The target is a hemerythrin HHE cation binding domain-containing protein from Propionibacteriales.

Target sequence: MCEYCGCRQVEPIAQLMDEHFALLDLGGAIRRALRDKGGGAATELLQEFRELLHRHVRLEERGVFAAMKAEGEFVDQVLELEQEHDDLEQALAELDLTDGNVVEVVDRLLAELSEHIDRENLGIFPVAVVSLGATGWEIVTRAHEEQQAAAS

Starting minibinder sequence: MNFIIFIEFRRRRRRRSKRERLKWIIDIFSELLEKYEKKDDDDGDNGKRARIFILIMFKAIIAKFFN

Structure prediction before any mutation:
């Protein structure tokens, strides 16, 4: 997410960057809820976070990541990011809000997510904008259209 | 507690250092620059715009990781 580049003028990429912002905002709300009075609202926020993260990483994997792999460019980096998606979702599934160290665990997860997002926003997304051809963009567009259709 | 599972759990949760994140991103941009230098048959507007875009991103990355 950099106003210095044209990434946000590419609608599928802009959507993914907006979802990154929503995830980070929701993560902050969870952190605050856990630190204020033991986190009574954190359960609902965490459920929203899990749902948004799942939709978001599925969209990246079916869209821009699949397009990049199909063109054979930066495949190792894409696979690394996909593994991190699995790791993040697994850690969230295992998260226990009754644990005495839950605030520390959440802080570490959100730091890992922020680092992951930086590499997408500043690395992989700019690369996709510059390098994907027409076939790659058809893959991206189809994934985004299919997700929108499924939401109805 | 299974000691091997605990060690793997800790590795999975290891946060990348600032240096490691920066290197990861710089390596991608270096490869991208080489691609455009290799594939540019002509010094056209698309190649020039791509190089300018990459340099602007490099400046933004430096600002992010050193400020």
């Amino acid at each position: 997410m950099c106003e210095y580049c044209g990434c946000r003028q590419v609608e599928p990429i802009a959507q993914l960057m907006d979802e990154h912002f929503a995830l980070l905002d929701l993560g902050g709300a969870i952190r605050r809820a856990l630190r204020d009075k033991g986190g009574g609202a954190a359960t609902e926020l965490l459920q929203e976070f899990r749902e948004l993260l799942h939709r978001h990483v599925r969209l990246e994997e079916r869209g821009v990541f699949a397009a990049m792999k199909a063109e054979g460019e930066f495949v190792d980096q894409v696979l690394e990011l996909e593994q991190e998606h699995d790791d993040l979702e697994q850690a969230l599934a295992e998260l226990d809000l009754t644990d005495g160290n839950v605030v520390e665990v959440v802080d570490r997860l959100l730091a890992e997510l922020s680092e992951h997002i930086d590499r997408e926003n500043l690395g992989i997304f700019p690369v996709a904008v510059v390098s994907l051809g027409a076939t790659g963009w058809e893959i991206v567009t189809r994934a985004h259209e299919e997700q929108q259709a499924a939401a109805s | 507690m299974n000691f091997i599972i605990f060690i793997e759990f800790r590795r999975r949760r290891r946060r990348r250092s600032k240096r490691e994140r920066l290197k990861w991103i710089i390596d991608i941009f270096s490869e991208l620059l080489e691609k455009y230098e290799k594939k540019d048959d002509d010094d056209g507007d698309n190649g020039k715009r791509a190089r300018i875009f990459i340099l602007i991103m490099f400046k933004a990355i430096i600002a992010k990781f050193f400020n």

All structures and effects on binding described here are computed by a structure prediction model, not measured at the bench.

## Variant 1: p.Arg16Ile

The mutation p.Arg16Ile, in a loop of the binder, is predicted to be neutral. Neither the starting design nor the variant can be placed on the target with confidence, so there are no contacts to compare. The starting design remains the parent sequence.

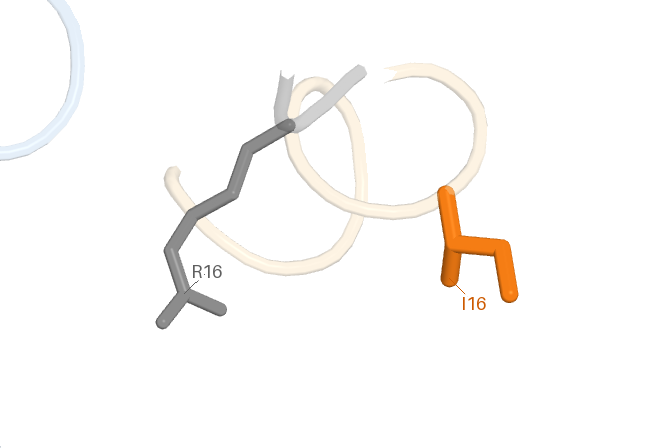
Close-up of p.Arg16Ile with the old binder laid onto the new pose, in the scheme of old side chain gray, new side chain orange and target residues blue, although none of the last lies near enough to be drawn. These views use one predicted model apiece and draw its polar contacts as dashes; a bond that most other predictions lack is treated as absent in the text.

## Variant 2: p.Arg13Phe

With p.Arg13Phe, in the same loop, predicted affinity rises. The binder now takes up a defined position, with Phe13 lying against the target's Asp87, Leu88, Ala91 and Glu112. Leucine and alanine offer a nonpolar surface that probably suits an aromatic ring better than a charged arginine, giving the binder an anchor. This variant becomes the parent sequence.

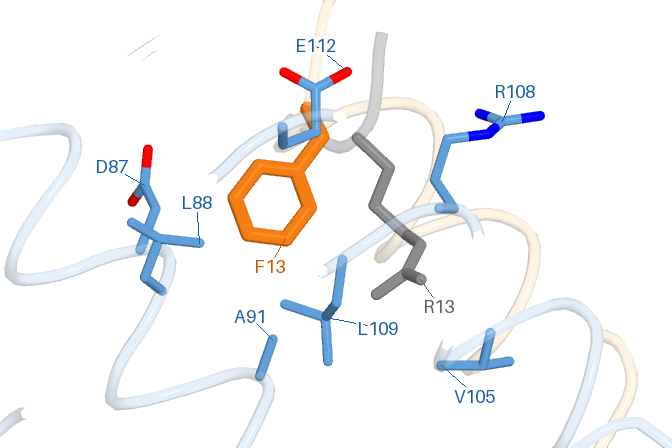
The p.Arg13Phe site with target residues including Asp87, Leu88, Ala91 and Glu112.

## Variant 3: p.Ile25Pro

Introducing p.Ile25Pro into the binder's second helix causes a large predicted loss. Ile25 rests against the target's Arg119 and Leu122, whereas the proline variant has no reliable placement at all. Proline lacks the backbone amide hydrogen needed for helical hydrogen bonding, so it probably distorts the helix as well as removing a nonpolar contact. The mutation is discarded.

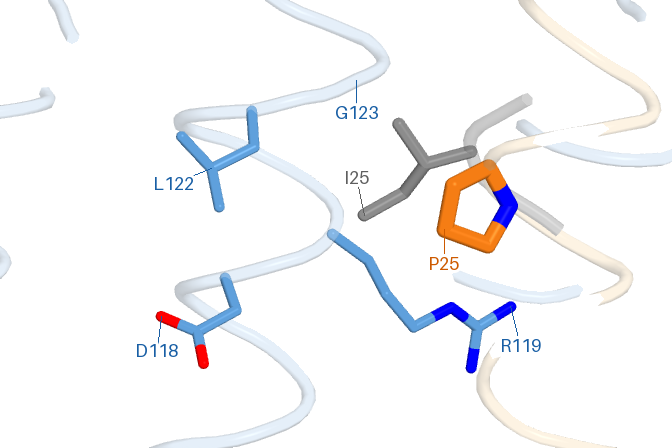
The p.Ile25Pro site beside target residues Asp118, Arg119, Leu122 and Gly123.

## Variant 4: p.Arg21Val and p.Ile28Leu

The variant carrying p.Arg21Val and p.Ile28Leu, both in the second helix, is superior by the score. Val21 stays in contact with the target's Glu115 but gives up the salt bridge that arginine made. Leu28 keeps the isoleucine's contacts with the target's Phe74, Gln77, Ile124 and Val127 and also reaches Gly123. Along the same helix, Phe29 now meets the target's Gly123, Glu31 hydrogen bonds to Gln77, and Lys35 touches Glu73.

Leucine favors helices and branches farther from the backbone than isoleucine, which may help the helix settle into this largely nonpolar patch. The effects of the two mutations cannot be separated, however, and both enter the parent sequence.

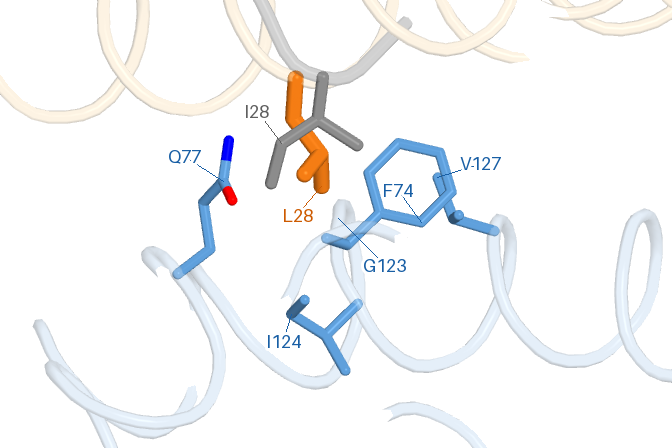
The p.Ile28Leu site among target residues Phe74, Gln77, Gly123, Ile124 and Val127.

## Variant 5: p.Tyr36Phe

The mutation p.Tyr36Phe, farther along the second helix, is predicted to be beneficial. Tyr36 lies against the target's Val130, and Phe36 contacts both Val130 and Ser131, although the binder's Phe29 loses touch with Gly123. Removing the hydroxyl may let the ring sit more comfortably on the target without the cost of shielding a polar group from water. Phe36 is carried forward.

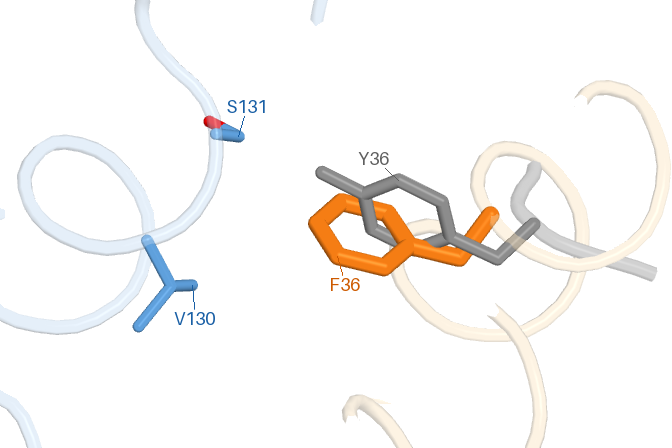
The p.Tyr36Phe site next to target residues Val130 and Ser131.

## Variant 6: p.Phe9Val

Predicted affinity is essentially unchanged by p.Phe9Val in the binder's first helix. Phe9 spans the target's Ala91, Val105, Arg108 and Leu109, while the shorter valine reaches only Val105 and Arg108. Elsewhere, the binder's Met57 picks up the target's Cys5. A smaller nonpolar side chain appears adequate here, but it brings no advantage, and the parent sequence keeps Phe9.

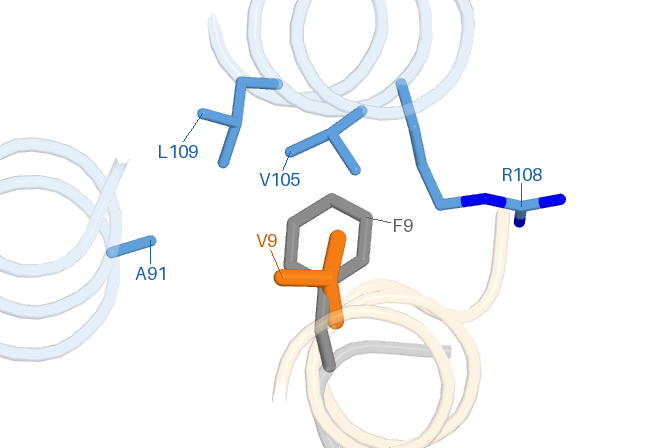
The p.Phe9Val site with target residues Ala91, Val105, Arg108 and Leu109.

## Variant 7: p.Lys35Arg and p.Phe36Leu

Combining p.Lys35Arg with p.Phe36Leu in the second helix gives a predicted loss. Lys35 lies along the target's Glu73 and Phe74; arginine forms a salt bridge with Glu73 but leaves Phe74. Leu36 only grazes Val130 and no longer meets Ser131, while the binder's Phe29 regains Gly123. An exposed salt bridge competes with water and may be worth less than the packing surrendered, though either mutation could be responsible. Neither is retained.

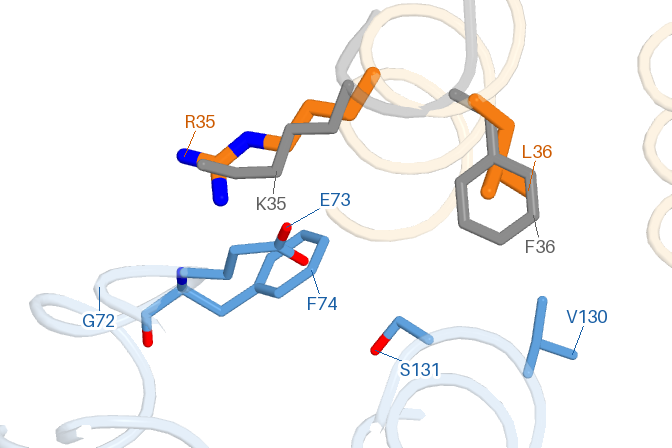
The p.Lys35Arg and p.Phe36Leu sites with target residues Gly72, Glu73, Phe74, Val130 and Ser131.

## Variant 8: p.Phe36Val

On its own, p.Phe36Val is inferior by the score. Valine makes no lasting contact with the target, where phenylalanine reached Val130 and Ser131, and the binder's Phe13 also loses the target's Leu109. This single mutation suggests that nonpolar character is not enough at position 36, and that size and reach matter too. Phe36 stays.

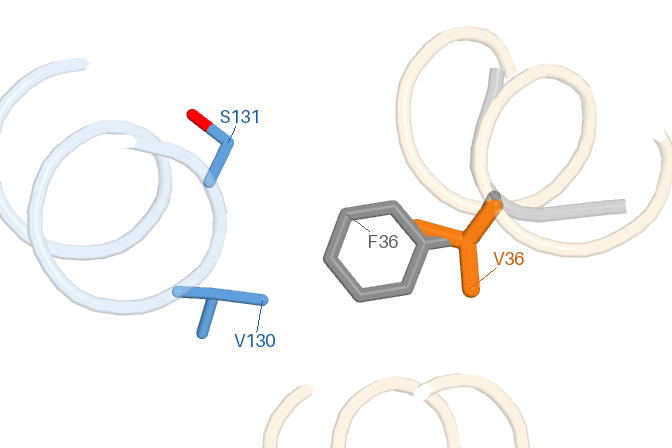
The p.Phe36Val site and target residues Val130 and Ser131.

## Variant 9: p.Arg15Gly and p.Glu31Tyr

Predicted affinity falls sharply with p.Arg15Gly in the loop and p.Glu31Tyr in the second helix. In the parent sequence, Arg15 forms a salt bridge with the target's Glu115, and Glu31 rests on Phe74 while hydrogen bonding to Gln77. The variant can no longer be positioned with confidence. Glycine removes a charge and may loosen the loop, and tyrosine may be too bulky for the glutamate's place, but the share of each is unknown. Both are dropped.

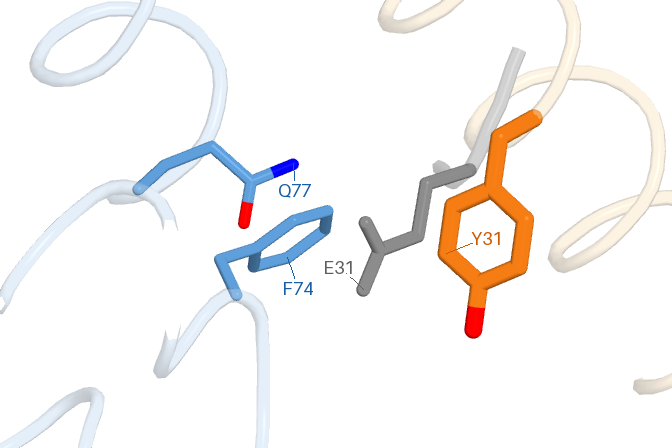
The p.Glu31Tyr site near target residues Phe74 and Gln77, with the variant laid onto the earlier design's pose.

## Variant 10: p.Lys35Glu and p.Phe36Arg

The pair p.Lys35Glu and p.Phe36Arg is predicted to be deleterious. Glu35 loses the lysine's contact with the target's Phe74 and sets a negative charge beside Glu73. Arg36 hydrogen bonds to the backbone of Val130 in place of the ring's packing against Val130 and Ser131, and the binder's Met1 parts from the target's Asp99. Charge repulsion and lost aromatic packing are both plausible causes. The parent sequence is unchanged.

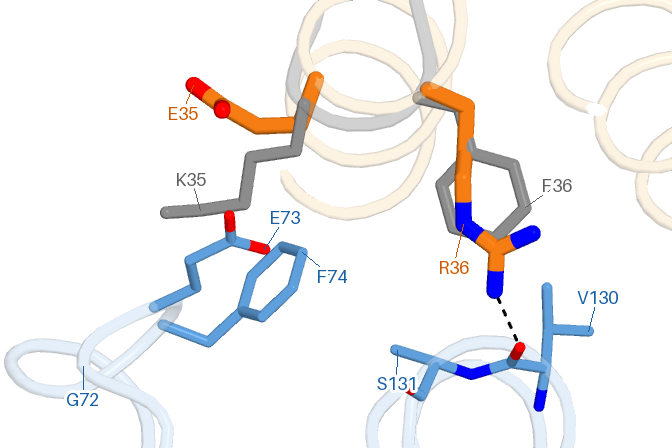
The p.Lys35Glu and p.Phe36Arg sites with target residues Gly72, Glu73, Phe74, Val130 and Ser131.

## Variant 11: p.Arg15Asn and p.Phe29His

A predicted loss follows from p.Arg15Asn in the loop together with p.Phe29His in the second helix. Asn15 cannot make arginine's salt bridge to the target's Glu115 and only brushes Glu112. His29 trades phenylalanine's contact with Val127 for a hydrogen bond to the backbone of Leu122.

The changes spread: the binder's Arg12 gains a salt bridge to Glu94 and Met57 meets Cys5, but Phe6 and Phe9 both leave Val105, and Phe36 leaves Ser131. The new interactions apparently do not repay what is lost, and neither mutation is kept.

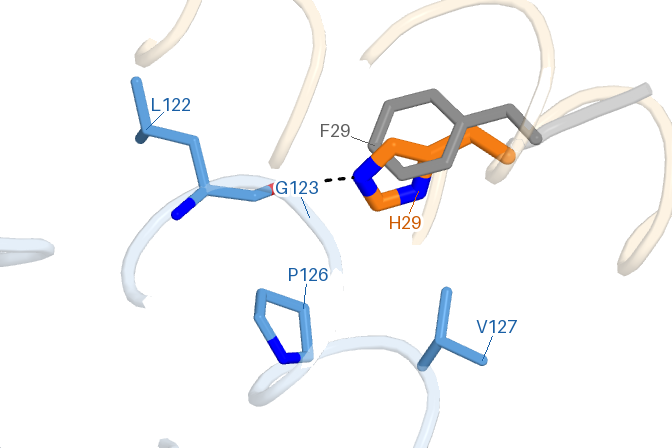
The p.Phe29His site with target residues Leu122, Gly123, Pro126 and Val127.

## Variant 12: p.Ile25Leu and p.Lys64His

Predicted affinity rises when p.Ile25Leu in the second helix is joined by p.Lys64His in the third. In the current parent sequence, Ile25 contacts the target's Arg119; leucine lies against Leu122 instead. Lys64 forms a salt bridge with Asp118 and touches Leu122, whereas His64 hydrogen bonds to Asp118 and rests against both residues. Meanwhile, the binder's Met1 loses its packing against Asp99, and Phe36 its contact with Val130.

Leucine, unlike proline, supports a helix, and histidine offers a flat ring along with a hydrogen bond donor. A closer fit around the target's Leu122 may explain the gain, although it cannot be assigned to either mutation. Both pass into the parent sequence.

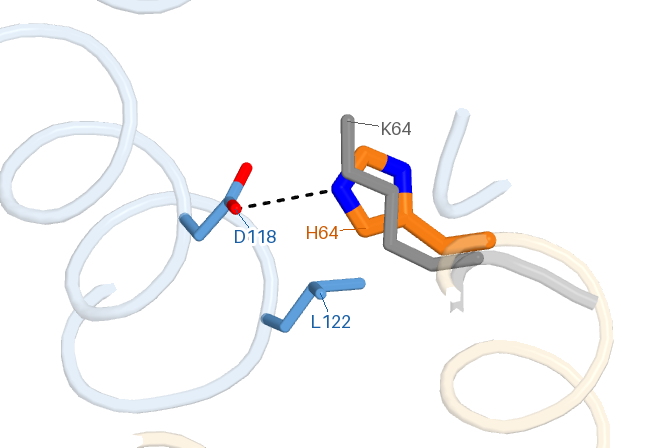
The p.Lys64His site beside target residues Asp118 and Leu122.

## Variant 13: p.Arg16Ser

The loop mutation p.Arg16Ser leaves the score about level. Arg16 makes salt bridges with the target's Glu80 and Glu84 and a backbone hydrogen bond to Glu115, but it also sits near the like-charged Arg119. Serine instead hydrogen bonds to Glu112 and Glu115 and nestles against the latter. The binder's Phe6 loses Asn101 and Glu104, and Phe9 loses Leu109. New hydrogen bonds and relief from repulsion may offset these losses. Arg16 remains in the parent sequence.

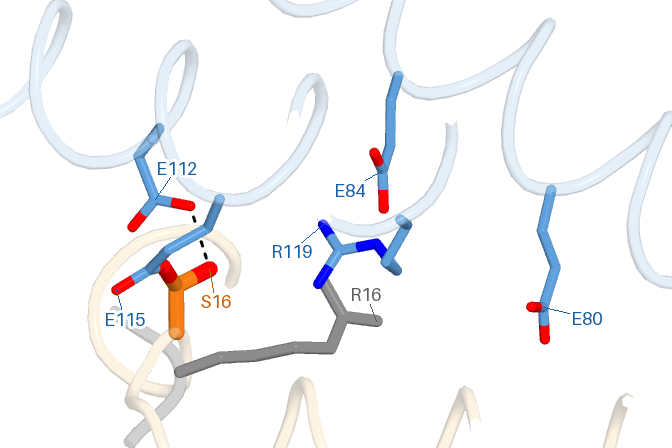
The p.Arg16Ser site with target residues Glu80, Glu84, Glu112, Glu115 and Arg119.

## Variant 14: p.Phe29His and p.Met57Gln

Pairing p.Phe29His with p.Met57Gln, in the third helix, is predicted to be deleterious. His29 again exchanges packing on the target's Val127 for a hydrogen bond to the Leu122 backbone. Met57 touches Cys5, Leu122 and Pro126, of which the more polar glutamine keeps only Pro126.

Elsewhere, the binder's Leu25 gains Arg119 and Phe36 regains Val130, but Phe13 leaves Leu109, Lys35 leaves Phe74, and Glu31 comes close to the like-charged Glu73. Both variants containing His29 are inferior, which suggests that this surface prefers nonpolar partners, though His29 is not tested alone. The pair is set aside.

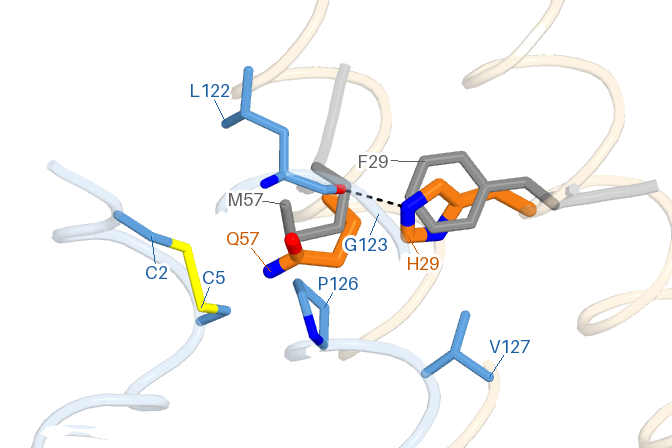
The p.Met57Gln and p.Phe29His sites with target residues including Cys5, Leu122, Pro126 and Val127.

## Variant 15: p.Glu20Pro and p.Ile62Ala

Neither a predicted gain nor a loss results from p.Glu20Pro and p.Ile62Ala, in the second and third helices. Neither position has a persistent target contact before or after, although the binder's Phe6 comes away from the target's Asn101, Glu104 and Val105. Proline may be tolerated here because position 20 lies near the start of its helix and makes no interface contribution. The parent sequence stands.

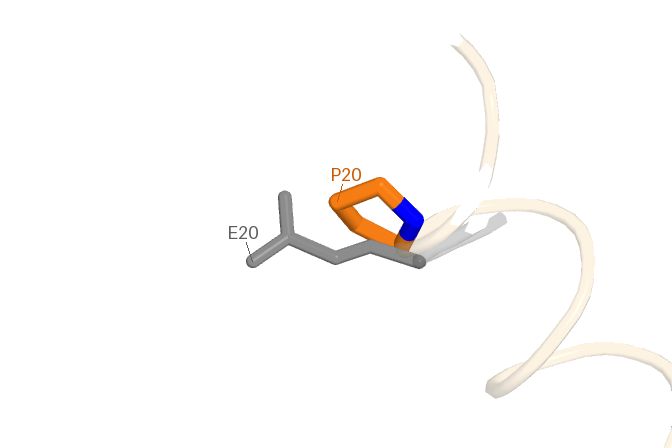
The p.Glu20Pro site, with no target residue near enough to be drawn.

## Variant 16: p.Phe3Arg

The mutation p.Phe3Arg, in the first helix, is predicted to be neutral. Neither side chain engages the target consistently, which probably explains why so large a chemical change matters so little. It is not adopted.

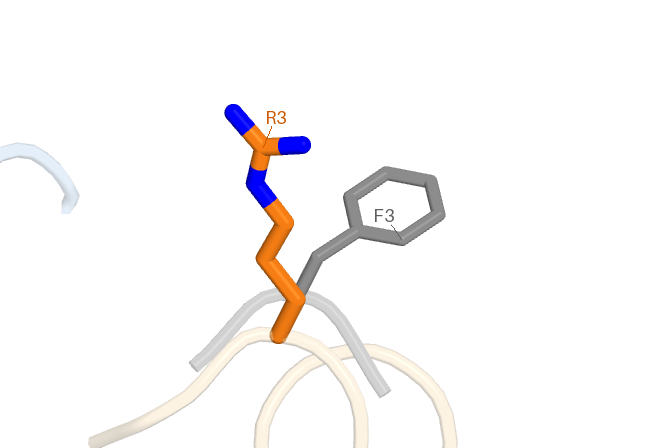
The p.Phe3Arg site, with no target residue within drawing range.

## The final design

The best design is variant 12, which carries p.Arg13Phe, p.Arg21Val, p.Ile25Leu, p.Ile28Leu, p.Tyr36Phe and p.Lys64His. It is far superior to the starting design by the score, and its interface is predicted with confidence.

Final sequence: MNFIIFIEFRRRFRRRSKREVLKWLIDLFSELLEKFEKKDDDDGDNGKRARIFILIMFKAIIAHFFN

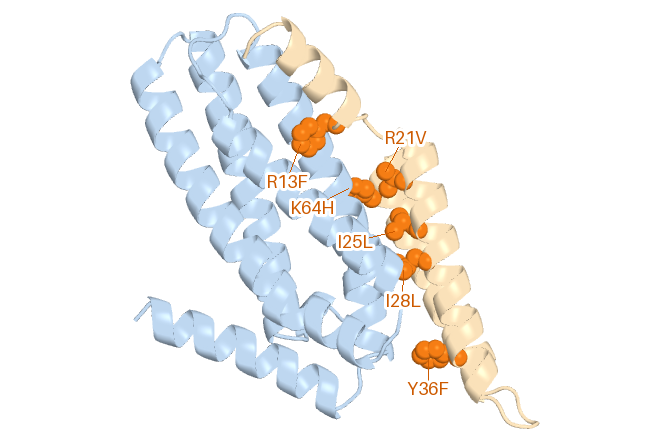
The whole final complex, with the target pale blue, the binder pale orange and the side chains that differ from the start shown as orange spheres.

## What the target wants from a binder

The predictions favor an aromatic anchor at binder position 13, against the target's Leu88, Ala91 and Leu109, and a nonpolar face on the second helix. On that face, Trp24, Leu25, Leu28, Phe29 and Leu32 cover the target's Phe74, Leu81, Leu122, Ile124, Val127 and Val130. From the third helix, Phe53, Met57 and Ile61 extend the coverage over Cys5, Leu122 and Pro126. Phenylalanine is the preferred residue of those tried at position 36, although its contacts do not persist in the final model.

Around this core, the favored design places His64 at the target's Asp118, Glu31 at Gln77 and Lys35 at Glu73 and Phe74, and it keeps Arg15. Support for these choices comes from paired mutations. Positions 9 and 16 tolerate smaller residues, and positions 3, 20 and 62 appear to matter little.

The predictions argue against proline at position 25 and a short side chain at position 36. More tentatively, they disfavor polar residues at positions 29 and 57, tyrosine at position 31, and a negative charge facing the target's Glu73. Against this target, an added salt bridge or hydrogen bond is generally not predicted to make up for lost nonpolar packing.